A tryptophan flanked by a tyrosine and a methionine marks the helical binding site on the target, an SRPBCC family protein from Chloroflexota. The starting design is a 66-residue minibinder with three helices. All structures and effects described here come from computational prediction, not measurement.

Target sequence: MPRLSLTSLIPGAPKEVFQYVTKFPVSGNPALAILEDTYGKVIESTGNIYIFHDKQHDYITWECQFDAPHKRTMKALNSSWSDRTDTFIKAGANTLWTIDWQSKATGLAVYTQWMAFHIKVKREAYRNIIDPVVSHFRDTNK

Starting binder sequence: DLARIQDELAQLEGKRLTADETIDWVRRYFAALRDFVRRNYGPDRAAAPLRGVDATEDFLIRSVRS

Predicted starting complex, target first:
Amino acid sequence: MPRLSLTSLIPGAPKEVFQYVTKFPVSGNPALAILEDTYGKVIESTGNIYIFHDKQHDYITWECQFDAPHKRTMKALNSSWSDRTDTFIKAGANTLWTIDWQSKATGLAVYTQWMAFHIKVKREAYRNIIDPVVSHFRDTNK
Amino acid sequence: DLARIQDELAQLEGKRLTADETIDWVRRYFAALRDFVRRNYGPDRAAAPLRGVDATEDFLIRSVRS
Repeated sequence: MPRLSLTSLIPGAPKEVFQYVTKFPVSGNPALAILEDTYGKVIESTGNIYIFHDKQHDYITWECQFDAPHKRTMKALNSSWSDRTDTFIKAGANTLWTIDWQSKATGLAVYTQWMAFHIKVKREAYRNIIDPVVSHFRDTNK
Repeated sequence: DLARIQDELAQLEGKRLTADETIDWVRRYFAALRDFVRRNYGPDRAAAPLRGVDATEDFLIRSVRS
């Protein structure tokens, strides 16, 4: 089963990094509008578990669990899309932020999915996810 | 072979490759994957899997260029 794991050092405490990355509050209740703008339409929620229809591909249903400030898990419930886990570990004044993707691919798709992870997903993750977060925290610490 | 190419790419973790370097790795990997498919499916059954492999390579190269 193909996996991709990317770890980045973010200049900020886990609470701040978690909230910025996930848009889920460490304390208090989340604002529904913020979650829907980030993830997609909320179908149901129980405690810290939310079911979303994906914002861009509404045929994907996500089960997201928000274990603030240390972990977010996103499971694709009704599709073959990869699962994702973000972890946020304290490293002095900084955070080690790890993003893990786990593929469900079998057979020949294992080989093509492996390349998709290391070519497409990795490049897009740095460009669209990781680099913006690094820049945000670098700028706000000035 | 596929395993060697995967190991070489894994050792480049954390390094930024140019678009041209990335496309070279994609082409090398997919050439090896076609050889694997031809060996394991044989000439009579390889055509459909090879079309899927070719389409995926083209998709990935376009992704790198965009």

That tryptophan is target W114, and binder Q6, L9 and Y29 lie against it. Binder helices 1 and 2 cover target Y111, W114 and M115, with helix 2 also reaching L108 and I119, while helix 3 runs from target T112 to R123. In the loop after helix 1, binder R16 forms a salt bridge with target D131.

Carrying Q6W, G14K and S66W, the binder is predicted to be greatly impaired relative to the starting design. Originally, Q6 rests on target W114, while G14 and S66 only graze target K122 and R127. The variant has no reliable pose, so crowding by the tryptophans and repulsion between the lysines are only possible explanations.

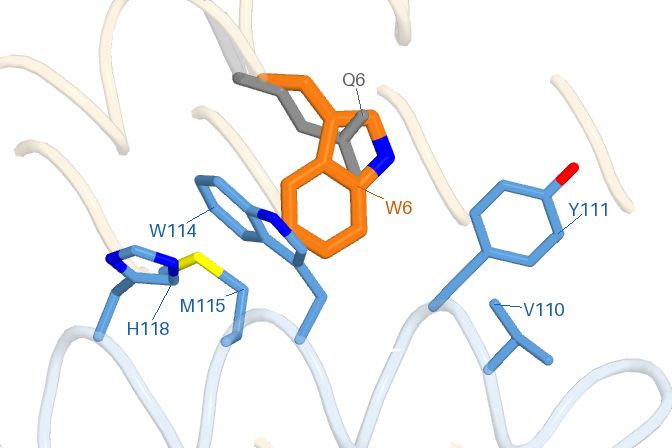
Q6W, laid onto the earlier pose near target Y111, W114 and M115, with the old side chain gray, the new one orange and target residues blue. Each close-up shows one of several predicted models, with close polar atoms joined by dashes; only those that persist from model to model count as bonds in the text.

Bearing E13Q, V37T and P49E, the binder is expected to bind less strongly than the starting design. The mutations remove a negative charge near target K122, make the helix 2 contact with target L108 more polar, and add a charge near that same leucine. Any of these could be costly, and the variant's placement is too uncertain to separate them.

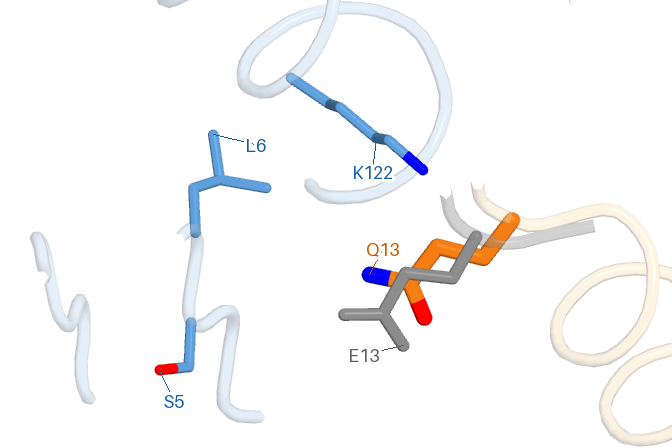
E13Q with target S5, L6 and K122.

The predicted affinity of the A10Q, T56W variant rises above that of the starting design, and both mutations are carried forward. On helix 3, T56 meets only target T112, whereas the broad tryptophan ring also covers A116. On helix 1, Q10 brushes target W114 and H118, where alanine has no steady contact. The loop region also engages: the backbone of binder L12 hydrogen-bonds to target K122, and binder E13 lies against target L4 and bonds to the backbone of target S5. Added burial plausibly helps, although this variant cannot divide the credit.

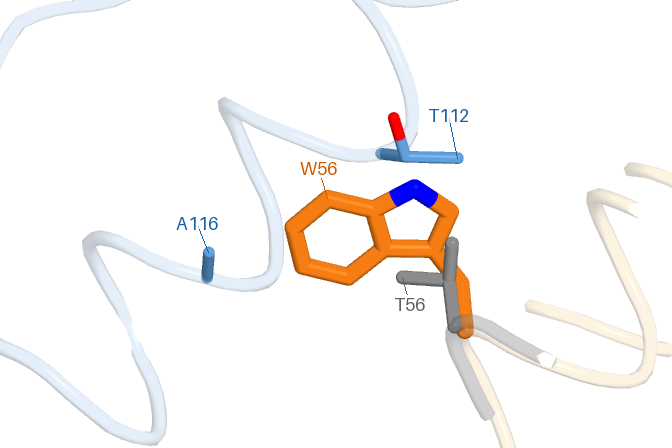
T56W with target T112 and A116.

With E13S and W56Q on the binder, modelled binding falls far below the best design so far. Serine keeps the backbone hydrogen bond to target K122 but gives up glutamate's contacts with target L4, S5 and H118. Glutamine still meets target T112 but no longer A116. Both side chains are smaller than those they replace, and either loss could contribute.

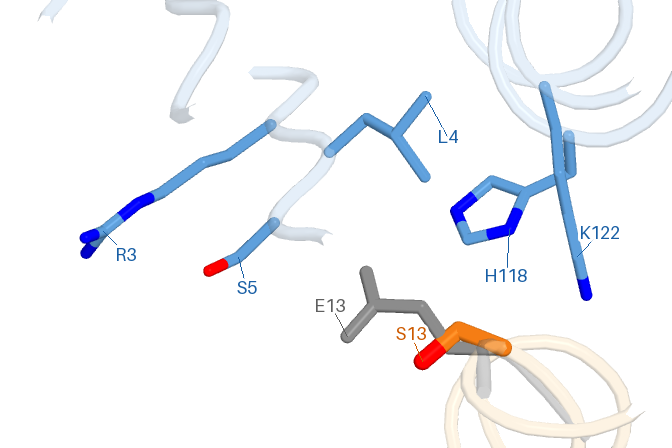
E13S with target L4, S5, H118 and K122.

Should Q6M, Y41R and F59H be adopted, the target is predicted to be held much more weakly. In the best design so far, Q6 sits on target W114, Y41 skims target L108, and F59 leans on target K120. Swapping the two aromatics for more polar residues may weaken nonpolar packing, but the variant yields no dependable pose to confirm this.

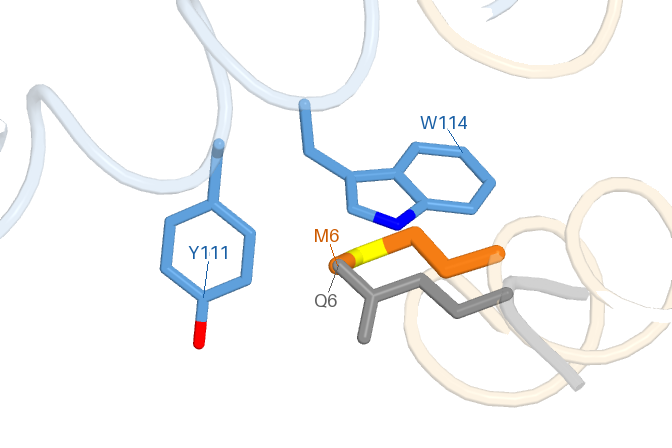
Q6M with target Y111 and W114.

The W56G mutant is expected to bind less avidly than the best design so far. Glycine loses the packing on target T112 and A116, and the contacts of binder L12 with target K122 and binder E13 with target L4 and S5 also disappear. New contacts, including a salt bridge from E13 to target K122, do not compensate. The tryptophan may help seat the whole binder, though glycine could also destabilize helix 3.

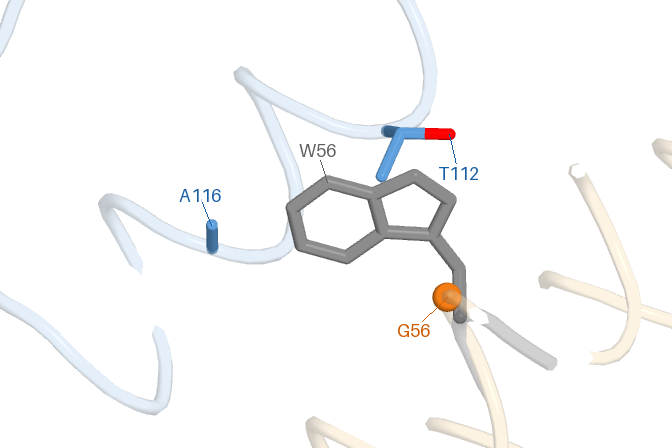
W56G with target T112 and A116.

Carrying E13T and A19D, the binder is computed to be severely impaired relative to the best design so far. Threonine is probably too short to reproduce glutamate's reach to target L4 and S5, while aspartate adds a charge to helix 2 where alanine only grazes target R123. No trustworthy pose emerges, and neither mutation can be singled out.

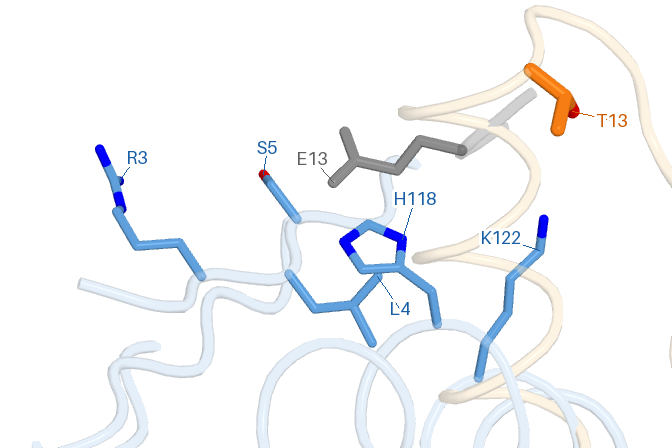
E13T, laid onto the earlier pose near target L4, S5, H118 and K122.

Bearing L12Q, Y29G and F30M, the binder is predicted to bind far less strongly. In the best design so far, Y29 contacts target Y111, W114 and M115 and hydrogen-bonds to the Y111 backbone. F30 adds packing on M115, and L12 bonds to target K122 through its backbone. Removing the central tyrosine ring is a likely cause, but the mutations are not separated and the variant's pose is unresolved.

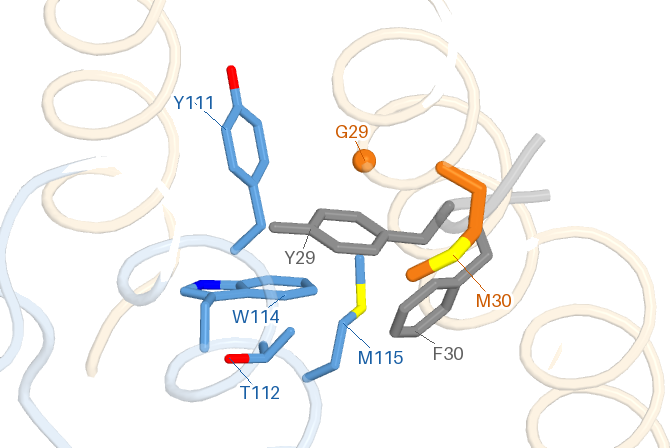
Y29G and F30M with target Y111, T112, W114 and M115.

The G14N variant's computed affinity rises far above the best design so far, and the mutation is kept. Glycine at this loop position makes only glancing contact with target K122 and Y126. Asparagine instead hydrogen-bonds to the backbone of target S5 and T7. Its amide can both donate and accept hydrogen bonds, which suits exposed backbone groups on a strand and probably ties the loop to the target.

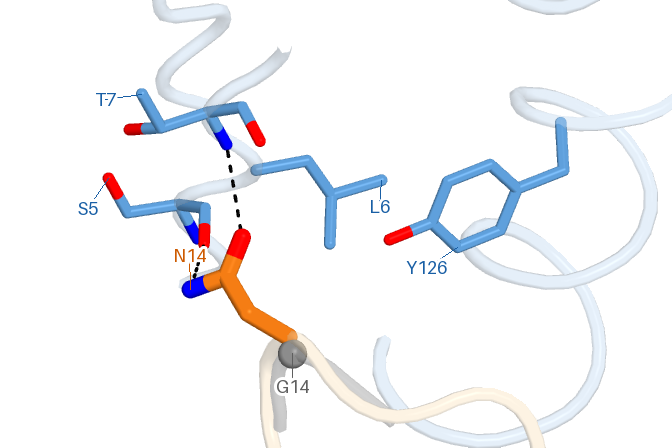
G14N with target S5, L6, T7 and Y126.

With R16Y on the binder, predicted binding drops sharply from the best design so far, now the N14 design. Arginine lies against target Y126 and pairs with target D131, whereas uncharged tyrosine makes no steady contact. Binder L12 also loses its bond to target K122, and binder E13 leaves target L4 and the S5 backbone. The long, positive side chain therefore appears to anchor the surrounding loop.

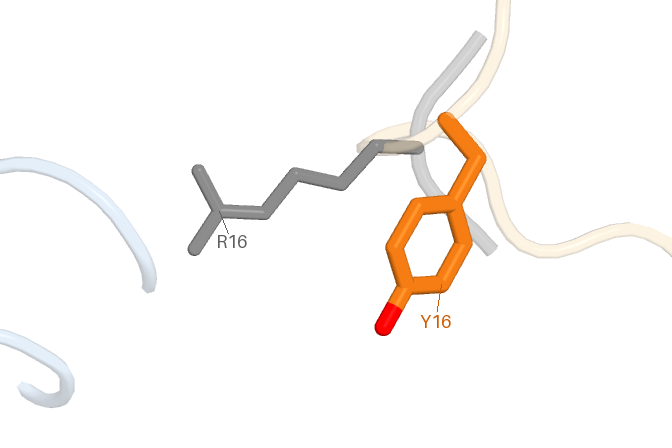
R16Y, with the old binder laid onto the new pose and no target residue close enough to draw.

Should P49N be adopted, the target is expected to be held about as tightly as before, so the best design so far stands. On helix 3, asparagine settles against target L108, which proline only brushes, while binder W56 loses contact with target A116. These changes may offset each other, or both may matter little.

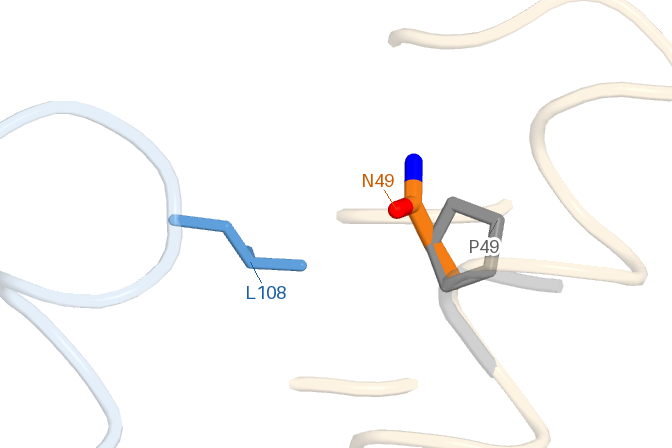
P49N with target L108.

The P49N, G52L mutant is predicted to bind much as the best design so far does, and it is not retained. N49 again meets target L108, and binder W56 again leaves target A116. Leucine at position 52 only grazes L108, where glycine has no steady contact, and presumably buries too little surface to matter.

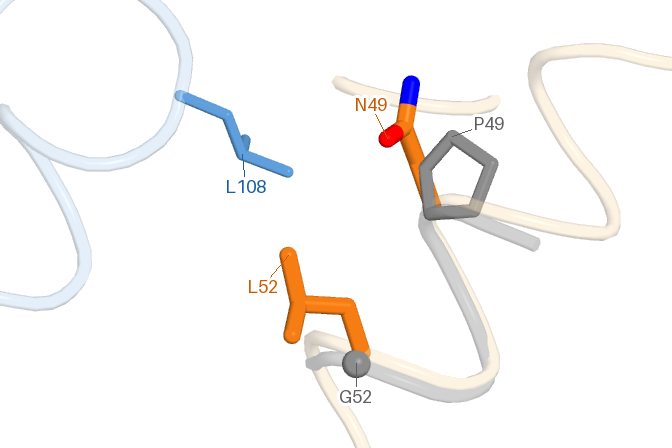
P49N and G52L with target L108.

Carrying R27E and N40R, the binder is essentially unchanged in modelled binding, and neither mutation is kept. These helix 2 positions make no steady target contact before or after, which probably explains why their charges can change with little effect.

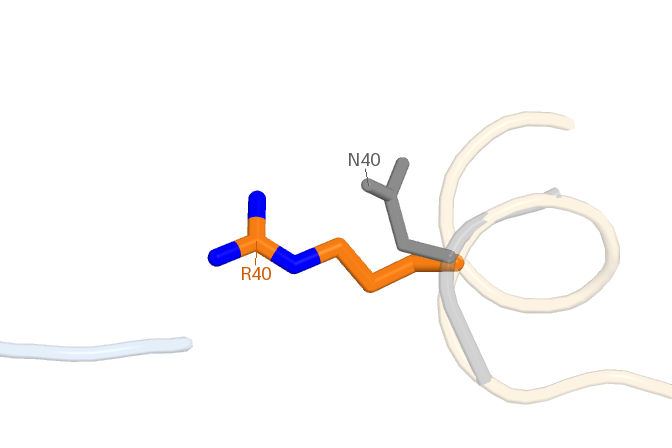
N40R, with no target residue close enough to draw.

Bearing L33F, the binder is expected to bind much less strongly than the best design so far. On helix 2, leucine contacts target Y111, and phenylalanine reaches L108 and T112 as well. However, binder Y29 separates from target W114, binder L60 from target A116, and binder N14 from the target S5 backbone. The larger ring seems to act as a wedge, gaining local contacts at the expense of the overall fit.

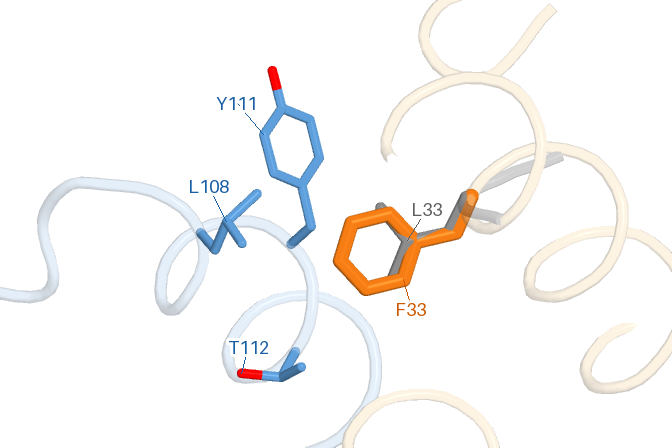
L33F with target L108, Y111 and T112.

The V37W variant's predicted affinity sinks far below the best design so far. Tryptophan contacts target L108 just as valine does, with no new partner, while binder L60 and S63 on helix 3 lose target A116 and K120, respectively. Extra bulk at this end of helix 2 probably shifts the neighboring helix.

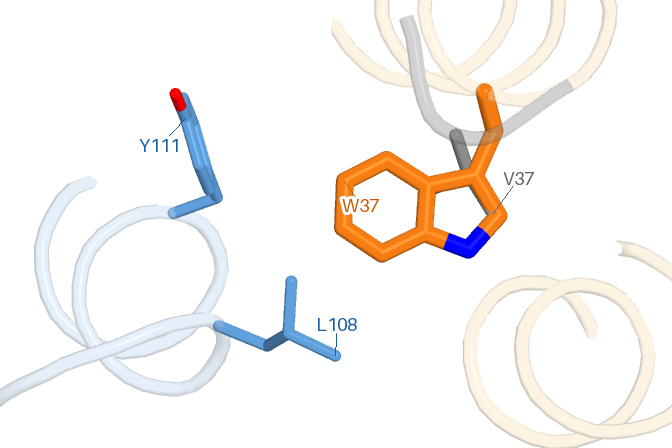
V37W with target L108 and Y111.

With E13R on the binder, computed binding is far weaker than in the best design so far. The backbone bond to target K122 survives, but the contacts with target L4, S5 and H118 vanish, and binder N14 also releases the S5 backbone. Arginine's side chain is a poor hydrogen-bond acceptor and brings positive charge near K122. Every variant replacing E13 fares worse, consistent with a need for glutamate's reach and charge, although only this one isolates the position.

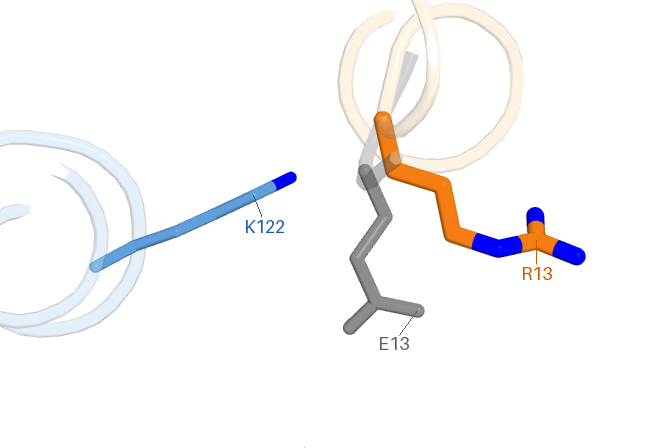
E13R near target K122, with the old binder laid onto the new pose.

Should T18S, T22A and P49N be adopted, the target is predicted to be held more tightly, and all three are carried forward. S18 in the loop still skims target R123, A22 on helix 2 still meets target I119, and N49 rests on target L108. Binder L9 gains target H118, binder L60 packs on target K120, and the backbone of binder L17 bonds to target R123, while binder N14 loses its bond to target S5. Because P49N alone is neutral, the smaller side chains at 18 and 22 may allow a closer approach, though neither is tested separately.

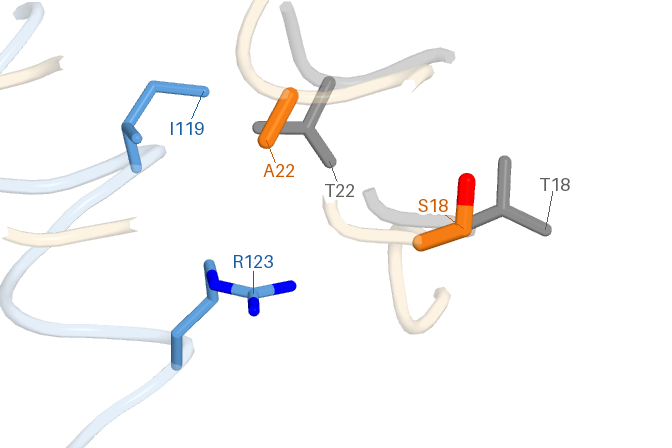
T22A and T18S with target I119 and R123.

This variant is the best design overall. It combines A10Q, G14N, T18S, T22A, P49N and T56W, has a confidently modelled interface, and is predicted to bind far better than the starting design.

Final binder sequence: DLARIQDELQQLENKRLSADEAIDWVRRYFAALRDFVRRNYGPDRAAANLRGVDAWEDFLIRSVRS

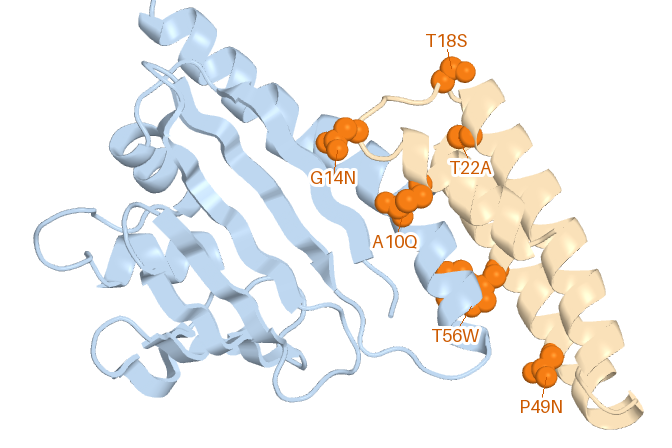
The final complex, with the target pale blue, the binder pale orange and the side chains that differ from the start as orange spheres.

For this target, the predictions favor a closely fitted, largely nonpolar face against the helix from L108 to I119. Binder Y29 sits at its center, supported by L9, V26 and F30 around target M115. Moderate size suits binder L33 and V37, and a large aromatic suits position 56, over target T112. Small residues at binder 18 and 22 are favored in combination with N49, while positions 27, 40 and 52 tolerate the changes tried.

In the binder loop, the predictions favor specific polar partners: glutamate at 13 and asparagine at 14 for the target backbone at S5 and T7, and arginine at 16 for target Y126 and D131. They argue against reversing the charge at 13, giving up the salt bridge at 16, stripping the side chain from 56, or forcing aromatic rings into 33 and 37, where added bulk costs contacts elsewhere in the interface.